Interviewer: The target is a PSP1 C-terminal domain-containing protein from Korravirus.

Target sequence: MTTTVDVHYEDGSGRSYAFKTTIPGLVEGDAVLVKDRSGIHVAAVVRSPSLTPGKATAWAFQKVDLEAIERCERHERIYQQIKAKVAEKQTLDLAYQLAEQDPEMMQLIEELNK

Starting minibinder: SAVEEIEDILQAYLFDEDVDLDEAFAGMPLMDRVVRAYGKESPAELVESLVERNGLAEGLDMIADLAERIEAANQ

Co-folded model of the target and the binder:
Amino acid sequence: MTTTVDVHYEDGSGRSYAFKTTIPGLVEGDAVLVKDRSGIHVAAVVRSPSLTPGKATAWAFQKVDLEAIERCERHERIYQQIKAKVAEKQTLDLAYQLAEQDPEMMQLIEELNK
Amino acid sequence: SAVEEIEDILQAYLFDEDVDLDEAFAGMPLMDRVVRAYGKESPAELVESLVERNGLAEGLDMIADLAERIEAANQ
């Protein structure tokens, strides 16, 4: 079902622009992709439906998943943390194995655990 | 209103490559004042200059904003 929204361009100065959309459930604060003569842009929904629906001639055609990038970055950070902890455990496991034949290594391990 | 007429033309330009800005703004004194305030010779020259420097949406917004300020100052 076609409706309309008013948006602010992400890189604009805050004037509202009306767009047609078939995206259900858009609310203020949602980010959408819009198309104009210069290409595709990110814009924020400021009203749904538009106050000036008759001015809507182009489309807001995709809702932006604002959390997708954050999810990717969070997963990458977690993965790096896991890698670091695995490396630390591998190092400590090796150190304990070597300490059976190296009293200096055993002393270092004992100091680390204080 | 004159500001609304300017906004309608700018919005048409935003979505339609075939809009001739000089024809669309012909005979609009408020737009003539905006063009002159920016030191340009025509609406097309002004739009091209502002869009090049600021991007499409912000460039058009600057024109509408100045038109509003000029109209408000005349009241």

Designer: Every structure and binding outcome we discuss is a computational prediction, not a measurement.

Interviewer: Does swapping the binder's glutamate 7 to leucine and alanine 57 to phenylalanine improve complementarity with the target?

Designer: No, predicted binding worsens. Both swaps add hydrophobic surface, on helices 1 and 5 respectively, but neither the starting design nor this variant has a reliable placement on the target, so contacts can't explain the loss. The starting design remains the parent sequence.

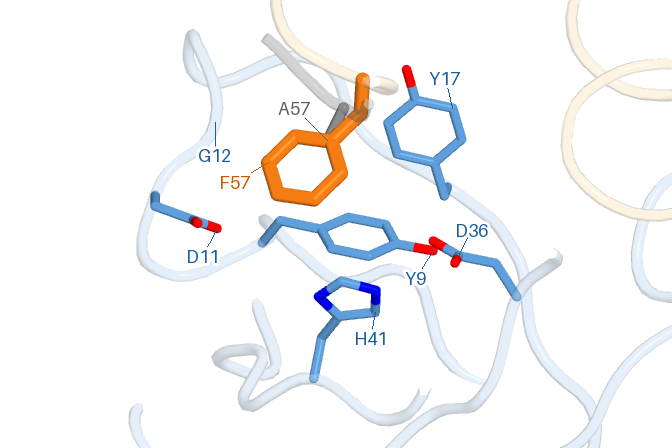
Alanine 57 to phenylalanine, with the old side chain gray, the new one orange, and target residues including Tyr9, Tyr17 and Asp36 blue. Dashes in these pictures mark polar contacts in a single prediction; some don't hold up in repeat predictions, and the text doesn't count them.

Interviewer: Is glutamate 58 to glycine with aspartate 65 to valine a gain or a loss?

Designer: Seemingly neither; the prediction is a wash. With these acids removed from helix 5, the binder still finds no convincing position. Neither swap is kept.

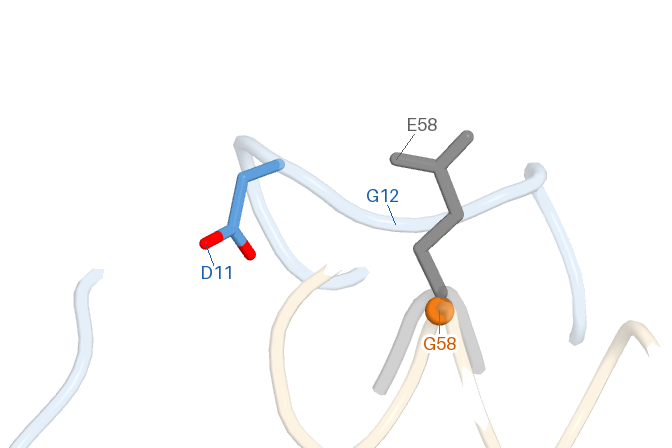
Glutamate 58 to glycine, with target Asp11 and Gly12.

Interviewer: Would phenylalanine 15 to asparagine and glutamate 58 to arginine strengthen the binder's grip?

Designer: Yes, predicted binding strengthens greatly, and the binder now has a well-defined position. Its Asn15, on helix 1, hydrogen-bonds to target Thr57 and the backbone of Lys55, and rests against target Ala58. Its Arg58 hydrogen-bonds to the backbone of target Asp11. A small amide can satisfy polar groups that a phenyl ring cannot, which may help, but the swaps share the credit. This variant becomes the parent sequence.

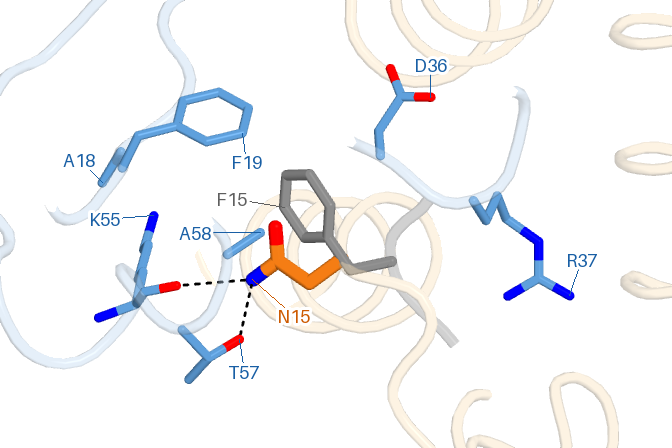
Phenylalanine 15 to asparagine, with target residues including Lys55, Thr57 and Ala58.

Interviewer: Does leucine 14 to glutamate with glutamate 68 to glutamine improve the fit?

Designer: No, modelled binding is far worse, and the placement becomes uncertain. In the parent sequence, Leu14 on helix 1 nestles against target Tyr9, Tyr17, Phe19 and Asp36, with a backbone-to-backbone hydrogen bond to Arg37. Binder Glu68, on helix 5, forms a salt bridge with target Arg15. Putting a charge among aromatic rings and neutralizing a salt-bridge partner could each be costly.

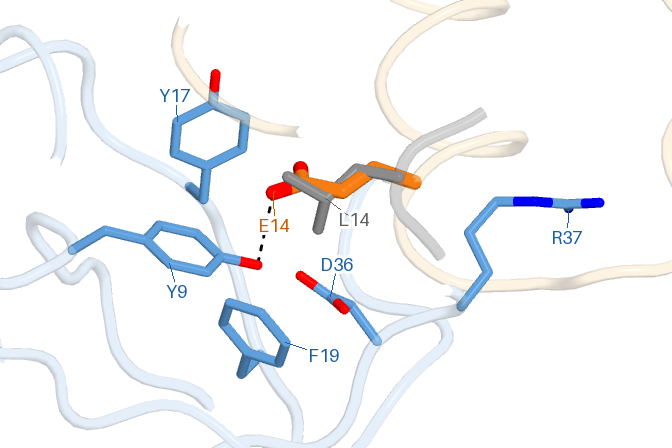
Leucine 14 to glutamate, with target Tyr9, Tyr17, Phe19, Asp36 and Arg37.

Interviewer: In your view, is leucine 14 to methionine a gain or a loss?

Designer: A large predicted loss. Methionine keeps most of leucine's contacts, including the backbone hydrogen bond, but no longer touches target Phe19. I infer that hydrophobicity isn't enough here, and that leucine's branched shape fills the site better than a flexible, unbranched chain.

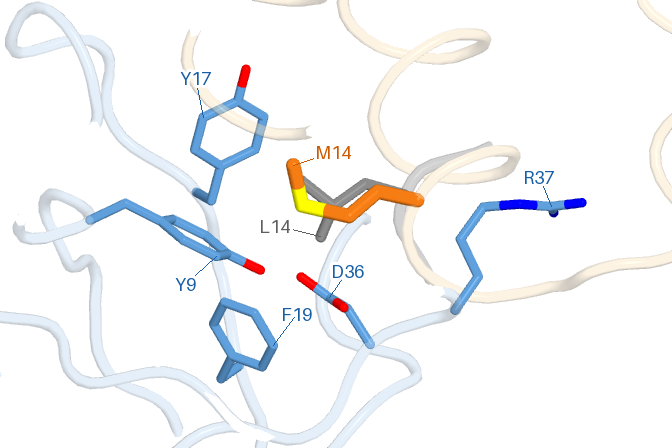
Leucine 14 to methionine, with target residues including Tyr9, Tyr17 and Phe19.

Interviewer: Would asparagine 15 to glutamine and leucine 56 to glutamate tighten the grip?

Designer: No, the computed grip weakens sharply, leaving no dependable binding arrangement. Glutamine may be too long to reproduce Asn15's hydrogen bonds. Binder Leu56, on helix 5, lies against target Asp36, Arg37 and Ser38, so glutamate there would bring one acid close to another. Either swap could be responsible.

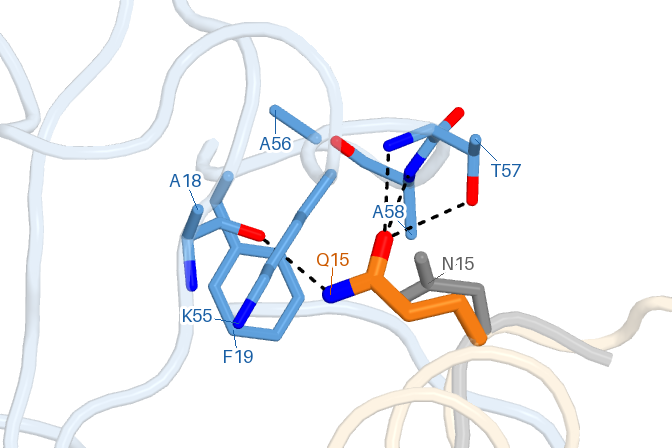
Asparagine 15 to glutamine, with target residues including Lys55, Thr57 and Ala58.

Interviewer: Does leucine 14 to phenylalanine with aspartate 65 to threonine improve complementarity?

Designer: No, predicted binding is much worse, with no clear placement. The ring may crowd leucine's site. Binder Asp65 also hydrogen-bonds to target Ser13 and forms a salt bridge with Arg15, a charge pairing threonine can't supply. This variant doesn't separate the effects.

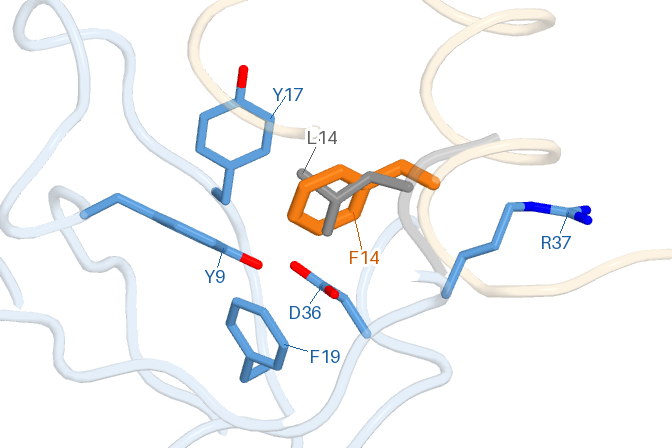
Leucine 14 to phenylalanine, with target residues including Tyr9, Tyr17 and Phe19.

Interviewer: Is glutamate 7 to tryptophan with glutamate 17 to tryptophan a gain or a loss?

Designer: A large loss in the model. Binder Trp7 lies against target Arg15 and Tyr17 but gives up glutamate's salt bridge to Arg15. In the loop after helix 1, Glu17 touches and hydrogen-bonds to target Thr57, whereas Trp17 contacts target Arg37 and makes a backbone hydrogen bond to it. Binder Asp16 trades its packing and salt bridge with Arg37 for a backbone hydrogen bond, and Leu14 loses target Phe19. The new contacts apparently don't repay the lost ones.

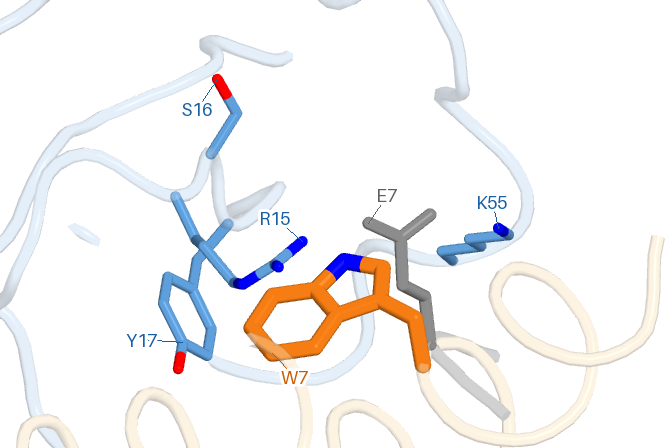
Glutamate 7 to tryptophan, with target Arg15, Ser16, Tyr17 and Lys55.

Interviewer: Would leucine 56 to serine strengthen the grip?

Designer: No, it greatly weakens the predicted grip. Serine hydrogen-bonds to target Asp36 and Ser38, but leucine's packing along that loop disappears, and binder Leu14 again loses target Phe19. Nonpolar bulk seems worth more here than extra hydrogen bonds. The parent sequence still carries only the Asn15 and Arg58 swaps.

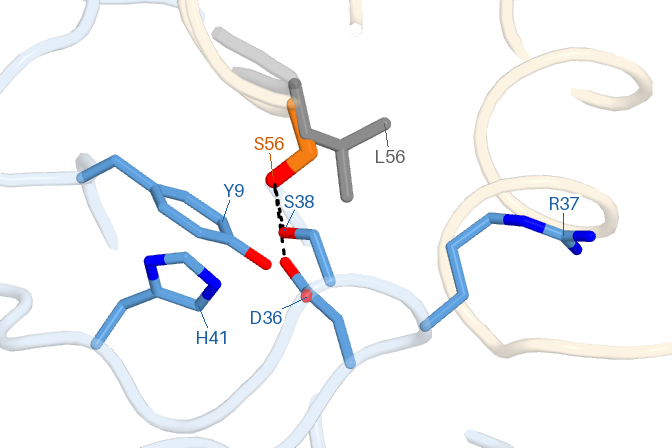
Leucine 56 to serine, with target residues including Asp36, Arg37 and Ser38.

Interviewer: Does arginine 69 to glutamate improve complementarity?

Designer: Yes, predicted binding improves, although neither side chain at this helix 5 position makes lasting contact with the target. Nearby, binder Ala64 gains a backbone hydrogen bond to target Arg15. A more negative helix may suit that arginine, but this is an indirect inference. Glu69 joins the parent sequence.

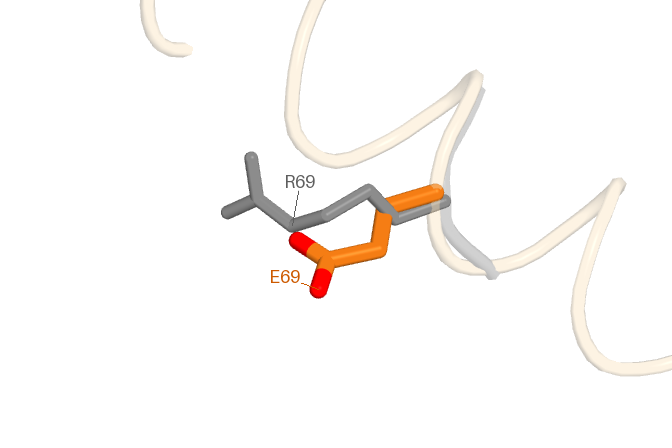
Arginine 69 to glutamate, with no target residue close enough to draw.

Interviewer: Would you call leucine 14 to lysine with glutamate 17 to leucine a gain or a loss?

Designer: A large computed loss, and the binder's position becomes unclear. Lysine brings charge to the target's aromatic patch, while leucine's side chain can't replace Glu17's hydrogen bond to target Thr57. Both may contribute.

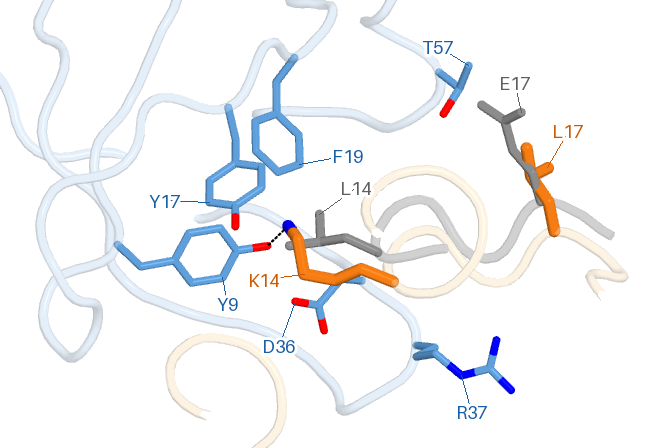
Leucine 14 to lysine and glutamate 17 to leucine, with target residues including Tyr9, Tyr17, Phe19 and Thr57.

Interviewer: Would leucine 14 to phenylalanine on its own strengthen the grip?

Designer: No, the expected grip is far weaker. Even with binder Asp65 intact, this swap is enough to lose a reliable placement. The target's aromatic patch probably lacks room for a broad, rigid ring where leucine fits.

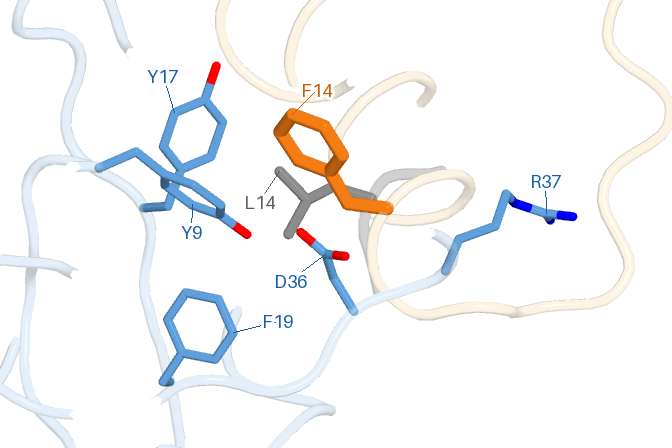
Leucine 14 to phenylalanine, with target Tyr9, Tyr17, Phe19, Asp36 and Arg37.

Interviewer: Does arginine 58 to methionine with alanine 64 to leucine improve the fit?

Designer: No, modelled binding worsens. Met58 rests against target Gly12 and Ser13 but lacks arginine's hydrogen bond to the Asp11 backbone. Leu64 simply keeps alanine's packing and backbone hydrogen bond with target Arg15. Binder Glu7 even gains a salt bridge to target Lys55, so the contacts give no clear explanation, though the lost hydrogen bond may matter.

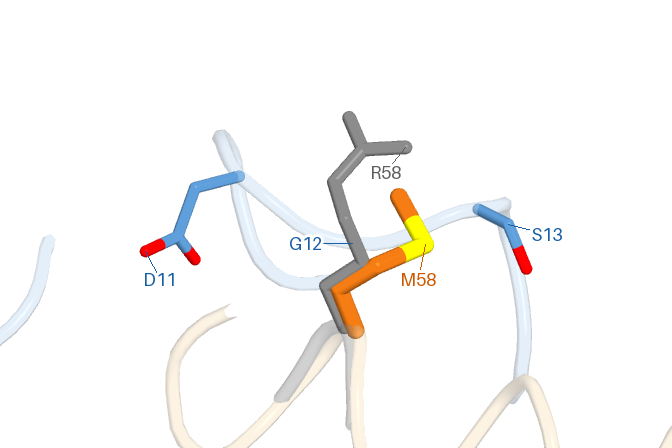
Arginine 58 to methionine, with target Asp11, Gly12 and Ser13.

Interviewer: Is arginine 33 to glutamine a gain or a loss?

Designer: Seemingly neither; predicted binding stays about level. This position is on helix 3, and neither residue consistently reaches the target. The parent sequence keeps Arg33.

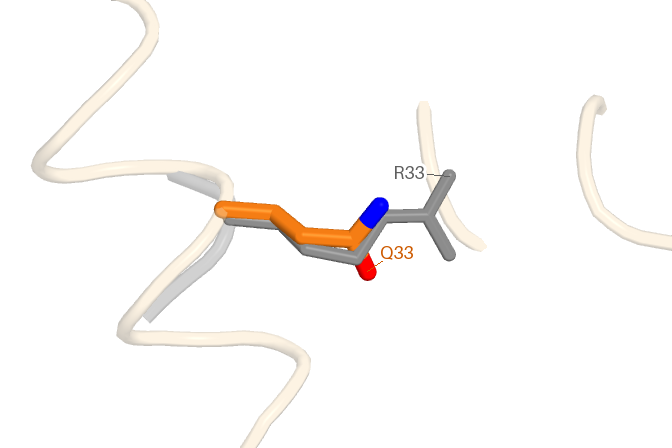
Arginine 33 to glutamine, with no target residue near enough to show.

Interviewer: Would glutamate 68 to proline give a firmer hold?

Designer: No, the predicted hold is much weaker. The salt bridge to target Arg15 disappears, and proline makes no lasting contact in its place. Lacking a backbone amide hydrogen, it may also disturb helix 5. Binder Glu17 gains a backbone hydrogen bond to target Arg37, apparently too little to compensate.

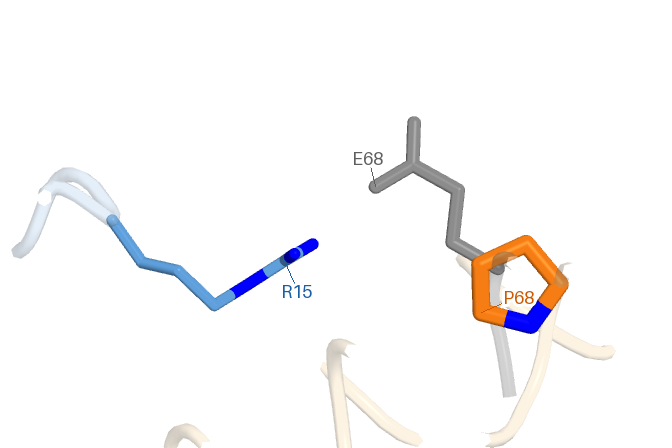
Glutamate 68 to proline, with target Arg15.

Interviewer: Does glutamate 7 to tyrosine with leucine 56 to histidine improve complementarity?

Designer: No, computed binding is far worse, with no trustworthy placement. Tyrosine removes an acidic partner of target Arg15, and histidine puts a polar ring where leucine lines the target's Asp36 to Ser38 loop. Either could hurt.

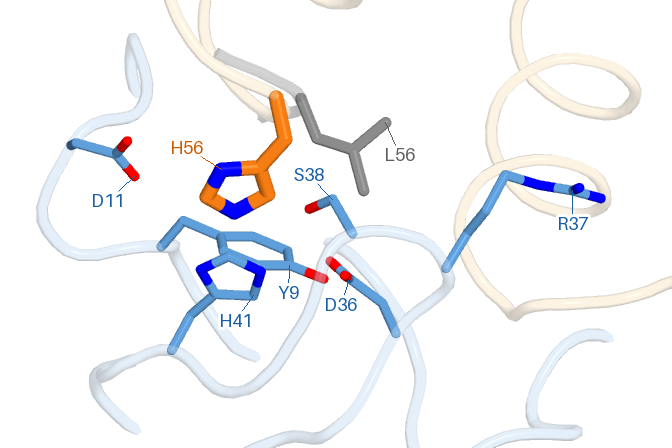
Leucine 56 to histidine, with target residues including Asp36, Arg37 and Ser38.

Interviewer: Is glutamine 11 to methionine with aspartate 61 to tryptophan a gain or a loss?

Designer: A large predicted loss, leaving the complex poorly defined. Binder Gln11, on helix 1, lies against target Tyr17 and Lys55 and hydrogen-bonds to the Ala18 backbone. Binder Asp61, on helix 5, touches target Arg15 and hydrogen-bonds to Tyr17 and to Ser13's side chain and backbone. The largely nonpolar replacements probably can't sustain that network.

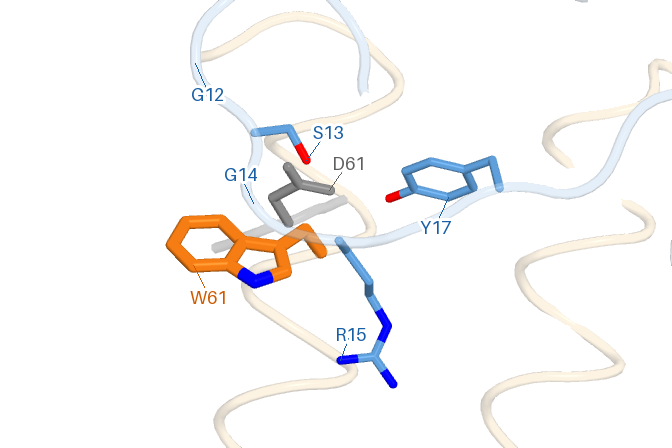
Aspartate 61 to tryptophan, with target residues including Ser13, Arg15 and Tyr17.

Interviewer: Would alanine 2 to glycine and aspartate 8 to glutamine strengthen the grip?

Designer: Yes, predicted binding strengthens, and both helix 1 swaps are kept. Position 2 has no persistent target contact either way, while Asp8's salt bridge to target Lys55 gives way to a glancing touch from glutamine. These contacts don't explain the gain, and neither swap can be credited alone.

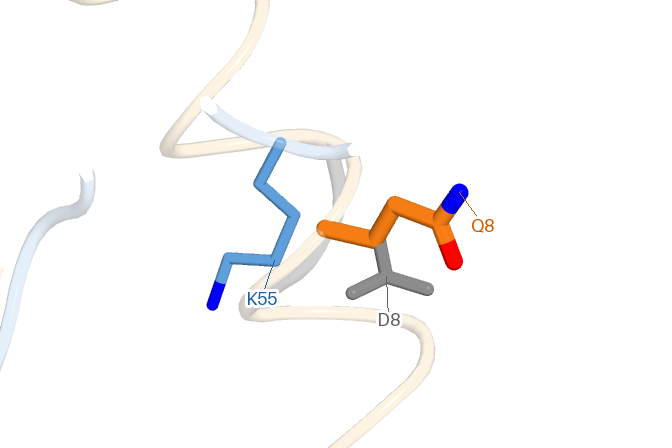
Aspartate 8 to glutamine, with target Lys55.

Interviewer: Which design is best overall?

Designer: That last variant, which is confidently placed and predicted to bind far better than the start. It carries alanine 2 to glycine, aspartate 8 to glutamine, phenylalanine 15 to asparagine, glutamate 58 to arginine and arginine 69 to glutamate.

Final sequence: SGVEEIEQILQAYLNDEDVDLDEAFAGMPLMDRVVRAYGKESPAELVESLVERNGLARGLDMIADLAEEIEAANQ

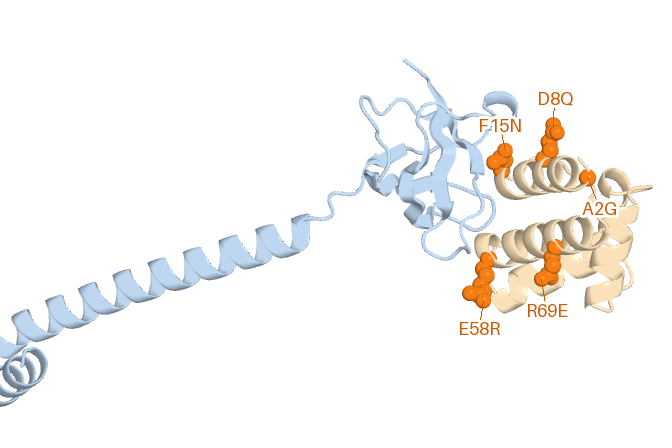
The whole final complex, with the target pale blue, the binder pale orange, and side chains that differ from the start as orange spheres.

Interviewer: What does this target want from a binder?

Designer: The predictions favor well-fitted leucines surrounded by polar contacts, mostly from helices 1 and 5. Binder Leu14 sits against target Tyr9, Tyr17 and Phe19, and binder Leu56 covers the target's Asp36 to Ser38 loop.

They also favor acids around target Arg15: binder Glu7, Asp65 and Glu68 form salt bridges with it, while Asp61 hydrogen-bonds to nearby target Ser13 and Tyr17. Glutamate is preferred to arginine at binder position 69, even without steady contact. The amides of binder Gln11 and Asn15 engage the target's backbone, and binder Asp16 and Glu17 pair with target Arg37 and Thr57, respectively.

The predictions argue against methionine or phenylalanine at binder position 14, serine at 56 and proline at 68. Charge at 14 and bulky replacements for the interface acids also look unfavorable, though that evidence comes only from paired swaps.